The target is an HTH TFE/IIEalpha-type domain-containing protein from Dactylonectria.

Target sequence: MEAARRLLRCVARSFHTAEQVVIVDLLTQRQILSLHKLSQHLDLSMRRIQAHCNELESAQMLELHQVDMVNTYCFVNYPAAIHAIRWRLSIIRDETETPKSTDPEHYCARCEIVWPVLDLVDQDSPDGLLCPKCGKLTALLQKEDVSASLFADLGFFELRLREVDQTMLPNSSFWAAYKTPPESERIQQETIRWQGH

Starting minibinder sequence: GRSREAIANLLELIEASANDPDGRAAAQFAFRRMLLAQVRRSSGAEARRRLREMREIFEDYAESSDVDPPTREFFRALLQEIEDVLAAL

All structures and changes in binding described here are computed predictions, not experimental observations.

## Step 1: R41Y

With R41Y in helix 2, the binder is more likely to bind, by the model. R41 only grazes the target's Y107, V114 and L141, and the tyrosine makes no steady contact. Elsewhere, binder R40 gains a hydrogen bond to the backbone of target T98, while binder L13 and D22 lose target V21 and R160, respectively. These contacts do not explain the gain. The variant becomes the running best.

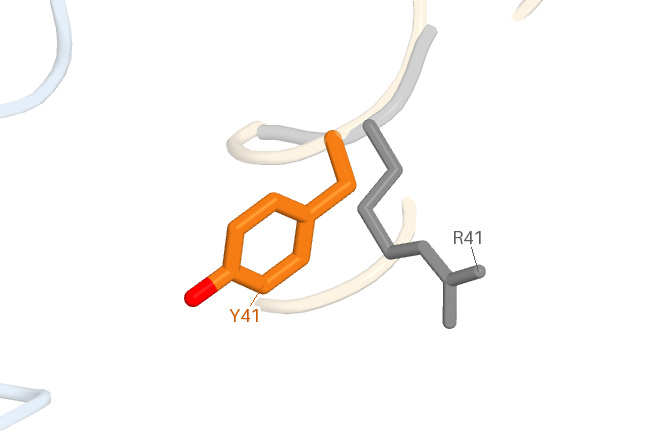
R41Y, with the old binder laid onto the new pose and no target residue near enough to draw; close-ups show old side chains gray, new ones orange and target residues blue. Here and below, any dashes link polar atoms that lie close in one sampled model; a bond that most other predictions lack is treated as absent in the text.

## Step 2: L13F

L13F makes the design far less likely to bind, by the model. The leucine, in helix 1, lightly touches target R13, H16, A18, V21 and W194, and the variant cannot be placed with confidence. A rigid ring may be too bulky here. L13 stays.

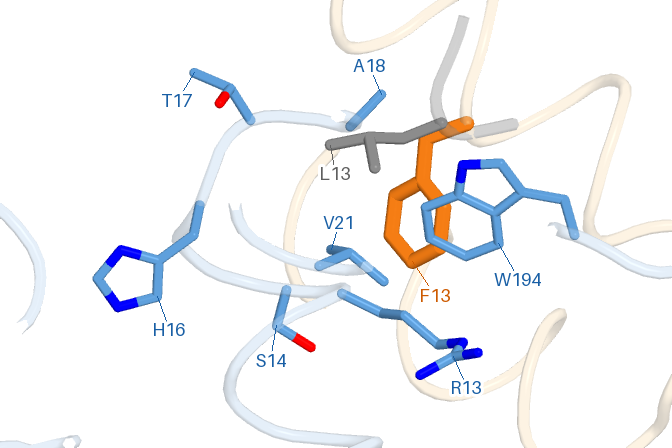
L13F beside target R13, S14, H16, T17, A18, V21 and W194.

## Step 3: F29Y

The model rates F29Y less likely to bind. F29, in helix 2, lies against target S14, F15, A152, L154 and F157. Tyrosine trades S14 and A152 for F151, and the binder shifts. Its hydroxyl probably suits this largely hydrophobic pocket poorly, and the edit is dropped.

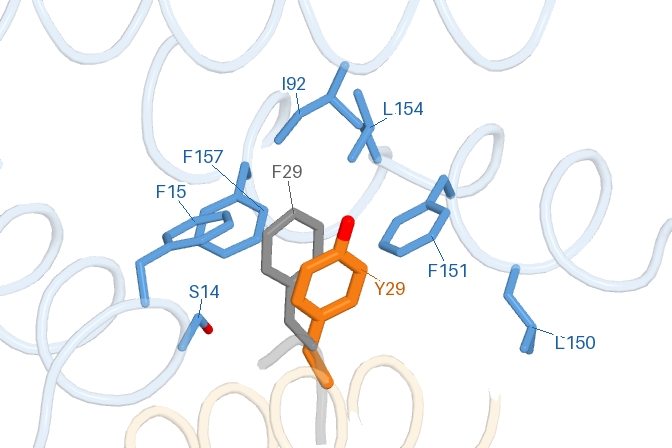
F29Y among target S14, F15, I92, L150, F151, L154 and F157.

## Step 4: A26I

A26I is far less likely to bind, by the model. A26, in helix 2, touches target C10, and its backbone hydrogen-bonds to target S14. Isoleucine touches more of the target, including R13 and F156, but the hydrogen bond goes, as does binder A30's contact with S14. The branched side chain may hold the helix off the surface. Alanine stays.

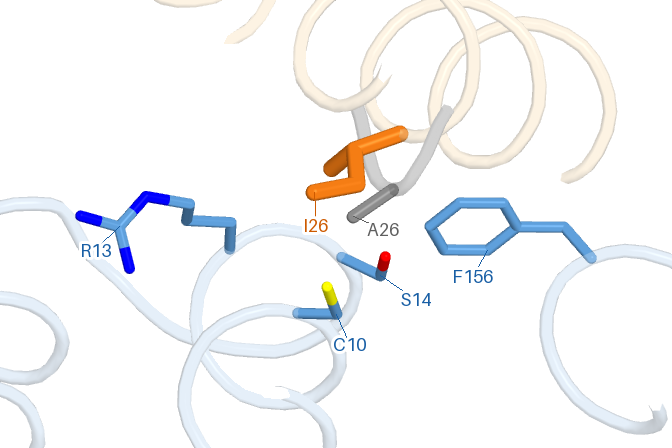
A26I against target C10, R13, S14 and F156.

## Step 5: L36F

By the model, L36F is more likely to bind. In helix 2, the leucine rests only on target S147, whereas phenylalanine also reaches E95, T96 and F151. Binder F29 and R33 gain contact with target F151 too, and F29 with target I92. The ring plausibly fills spare room and consolidates an aromatic cluster. This is the new running best.

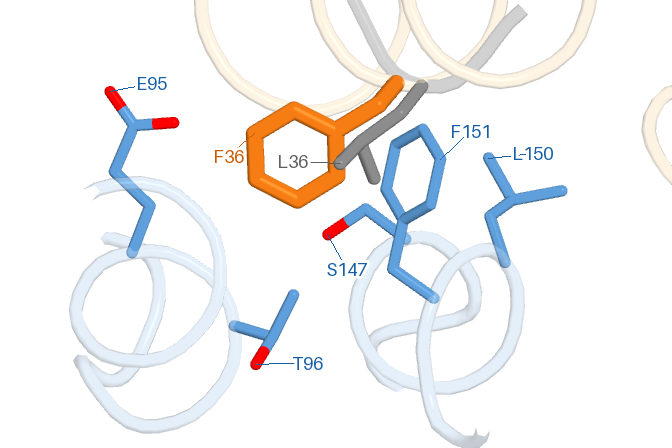
L36F with target E95, T96, S147, L150 and F151.

## Step 6: F29M

F29M leaves the design far less likely to bind, by the model. F29 now sits among target F15, I92, F151, L154 and F157, and with methionine no reliable pose emerges. A flexible hydrophobic chain seems a poor substitute for a flat ring among these aromatics. F29 stays.

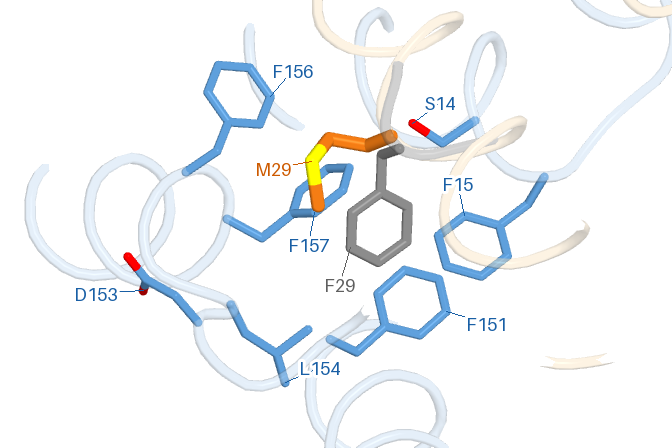
F29M, laid onto the earlier pose, near target S14, F15, F151, D153, L154, F156 and F157.

## Step 7: A88W

The model finds A88W less likely to bind. A88, in helix 4, touches target V146, and tryptophan adds D145 and L150. The binder moves, however, and its F29 and R33 lose target F151 while its L35 and V39 pick it up. Bulk at the edge may disturb the central packing, and the edit is not kept.

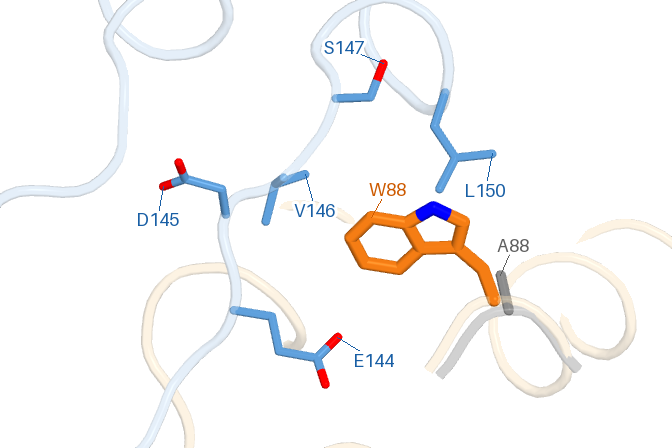
A88W, with the old binder laid onto the new pose, beside target E144, D145, V146, S147 and L150.

## Step 8: D22Q/F36I/R48N/R52F

Together, D22Q/F36I/R48N/R52F make the design far less likely to bind, by the model. No dependable pose results. The edits remove the charge that pairs binder D22 with target R6 and the ring that meets target F151, while binder R48 and R52, in helix 3, have no steady contacts to lose. The helix 2 edits are the likelier causes, but neither is isolated. All are discarded.

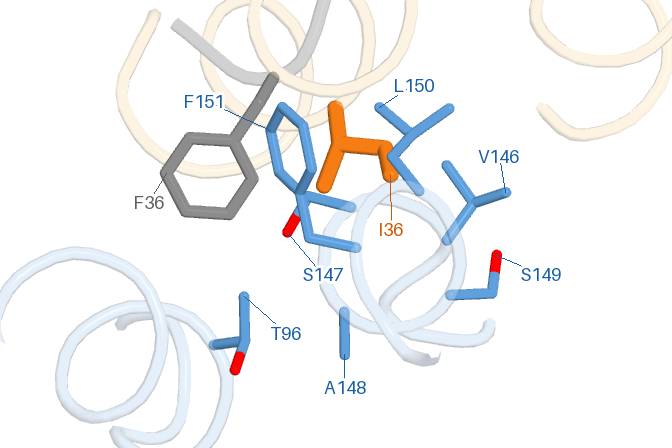
F36I, laid onto the earlier pose, near target T96 and V146 through F151.

## Step 9: F29L

With F29L, the design is far less likely to bind, by the model. The ring's contacts with target F15, I92, F151, L154 and F157 give way to an uncertain pose. As with methionine, hydrophobicity alone appears insufficient for this pocket. The running best is unchanged.

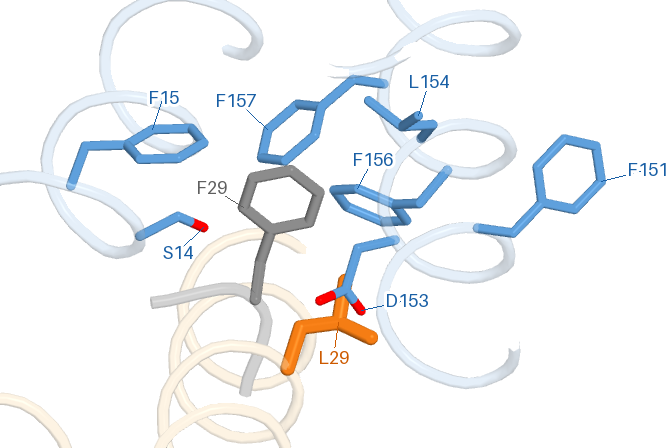
F29L near target S14, F15, F151, D153, L154, F156 and F157.

## Step 10: A16S/F36W/G44L/A45M

The combination A16S/F36W/G44L/A45M is less likely to bind, by the model. Binder position 16 makes no steady contact either way, and positions 44 and 45 lose a faint touch on target V114. W36 keeps the phenylalanine's partners, but the pose shifts and the contacts that binder F29 and R33 gained in step 5 disappear. The larger ring may crowd the cluster, though the other edits could contribute. None is kept.

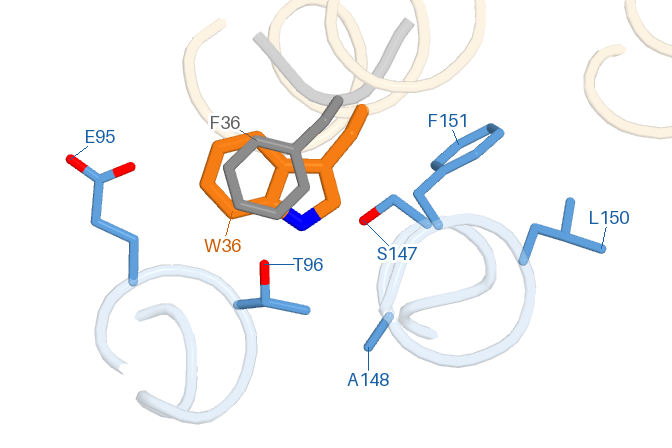
F36W with target E95, T96, S147, A148, L150 and F151.

## Step 11: A25I/A30W/F36Q/Y41R

By the model, A25I/A30W/F36Q/Y41R is far less likely to bind. Binder I25 and W30 still meet target F156 and S14, respectively, but the pose moves. Q36 loses target E95 and T96, and R41 lacks the hydrogen bond that Y41 now makes to E95. Removing both favorable aromatics and adding bulk at position 30 could each be costly. The set is dropped.

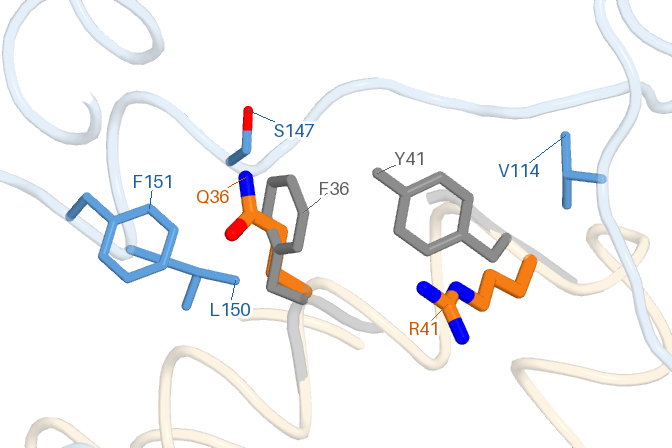
F36Q and Y41R, with the old binder laid onto the new pose, near target V114, S147, L150 and F151.

## Step 12: R32H

R32H is about as likely to bind as the running best, by the model. This helix 2 residue exchanges packing on target F151 for packing and a hydrogen bond with target D153. The trade appears even, and arginine stays.

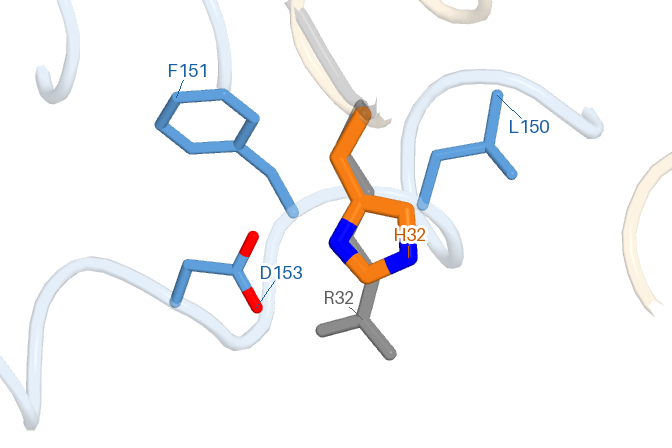
R32H beside target L150, F151 and D153.

## Step 13: F74L

The model judges F74L less likely to bind. Neither residue at this helix 4 position touches the target steadily, yet binder F29 loses target I92. The phenylalanine may support the binder's own fold, though the contacts do not establish this. F74 is retained.

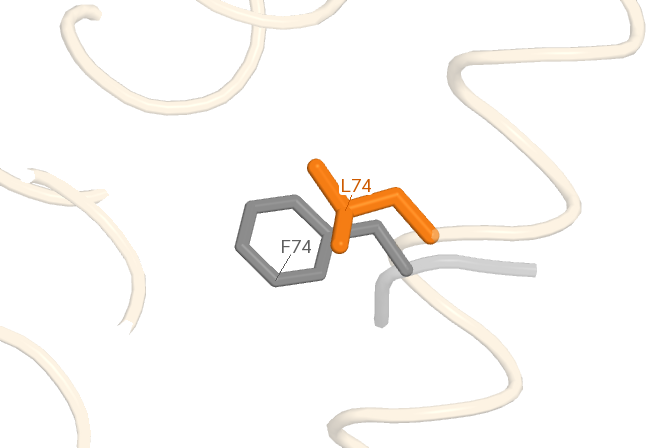
F74L, with no target residue near enough to draw.

## Step 14: A16M/A25R/A27V/D84S

With A16M/A25R/A27V/D84S, the design is more likely to bind, by the model. In helix 1, M16 reaches target V21, which alanine does not. In helix 2, R25 keeps the contact with target F156 and adds a salt bridge to D153, while V27 newly meets target R13. Binder position 84 remains without steady contact, though neighboring V85 gains target L150. The added packing and charge pairing plausibly help, but no single edit can be credited. All four enter the running best.

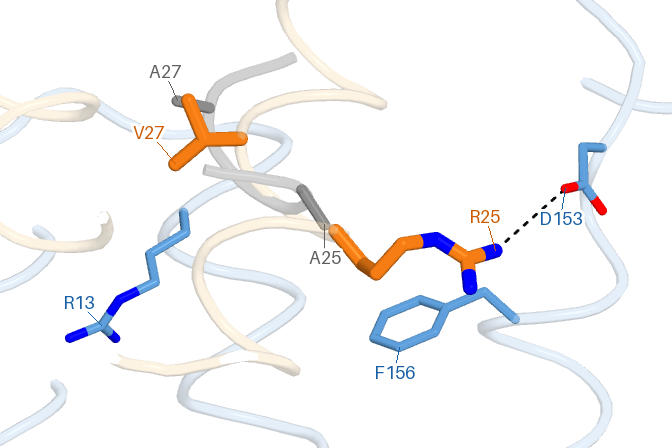
A25R and A27V with target R13, D153 and F156.

## Step 15: N9S/E12A/V39I/R40K

N9S/E12A/V39I/R40K leaves the modelled likelihood of binding about level. Binder S9 keeps the hydrogen bond to the backbone of target A18 but loses T17, and A12 only brushes A18. As the pose shifts, I39 moves from target S147 to V146, and K40 gives up target K100 for a glancing contact with E95. These positions seem tolerant, unless the effects cancel. The edits are not carried forward.

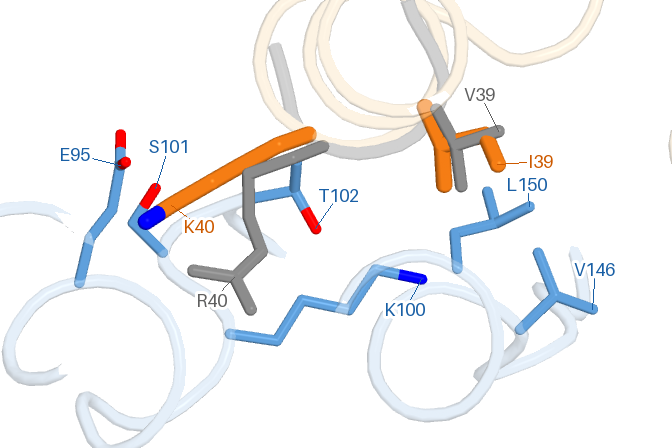
R40K and V39I, with the old binder laid onto the new pose, near target E95, K100, S101, T102, V146 and L150.

## Step 16: A26V

A26V is less likely to bind, by the model. Valine keeps target C10 and the backbone hydrogen bond to S14, and adds R13, F156 and F157. But the binder shifts, and its F36 loses target S147 and F151. As with isoleucine, extra bulk seems to unseat helix 2. A26 stays.

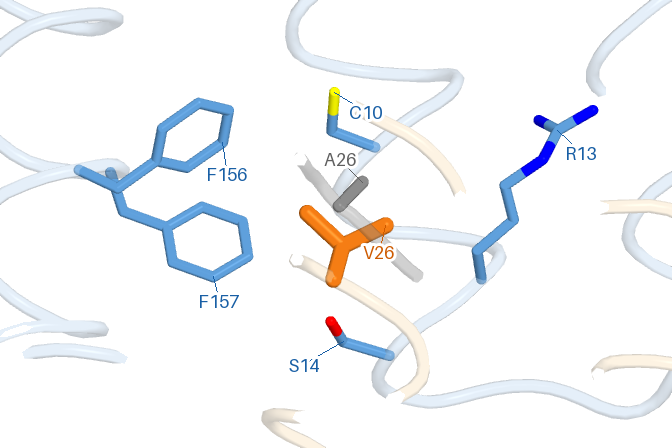
A26V against target C10, R13, S14, F156 and F157.

## Step 17: A37R

The model sees essentially no change in the likelihood of binding with A37R. Where this helix 2 alanine has no steady contact, arginine forms a salt bridge with target E95, although binder A88 loses target V146. The ion pair may barely repay the cost of shedding water. The edit is not adopted.

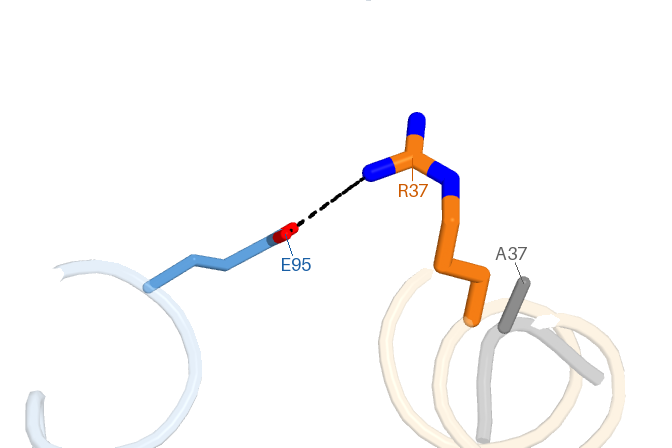
A37R beside target E95.

## Step 18: F29Y

On the current running best, F29Y is far less likely to bind, by the model. The phenylalanine nestles among target F15, I92, F151, L154 and F157, while the tyrosine variant has no trustworthy pose. The penalty exceeds that in step 3, perhaps because the surrounding packing now leaves less room to accommodate a hydroxyl. F29 stays.

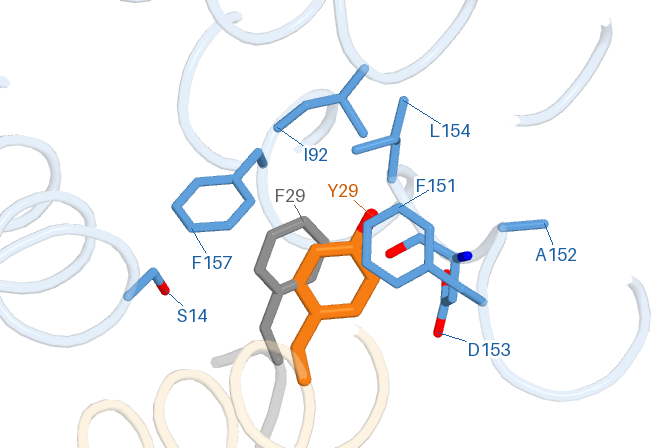
F29Y, laid onto the earlier pose, near target S14, I92, F151, A152, D153, L154 and F157.

## What the predictions favor

The best design is that of step 14, carrying A16M/A25R/A27V/L36F/R41Y/D84S. By the model, it is far more likely to bind than the start, and its interface is confidently predicted.

Final sequence: GRSREAIANLLELIEMSANDPDGRRAVQFAFRRMLFAQVRYSSGAEARRRLREMREIFEDYAESSDVDPPTREFFRALLQEIESVLAAL

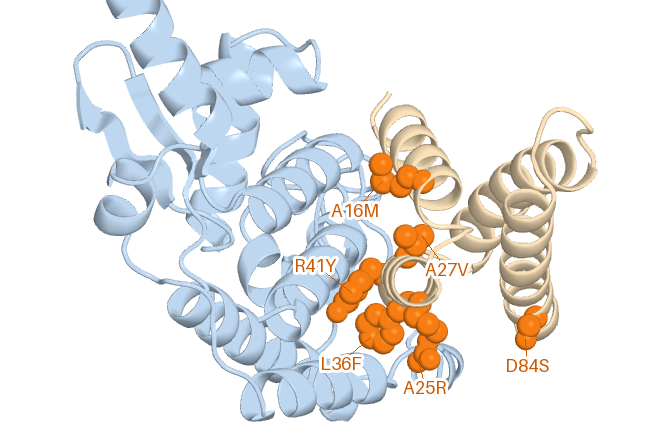
The final complex, with the target pale blue, the binder pale orange and side chains that differ from the start as orange spheres.

The predictions favor an interface carried by binder helix 2. Position 29 needs phenylalanine for the pocket of target F15, I92, F151, L154 and F157, where tyrosine, methionine and leucine all fare worse. Position 36 favors phenylalanine over leucine against target E95, S147 and F151. Position 26 should stay small, as alanine, beside target C10 and S14. Tyrosine is preferred to arginine at 41, where it finally hydrogen-bonds to target E95 and rests on Y107 and V114.

Around this core, binder D22 pairs with target R6 and R160, binder R25 pairs with target D153, and binder M16 and V27 add packing on target V21 and R13, respectively, though none is tested alone. The predictions argue against phenylalanine at binder position 13, tryptophan at 88, and replacing F74 with leucine. Extra contacts bring no predicted benefit when they displace the aromatic cluster around target F151.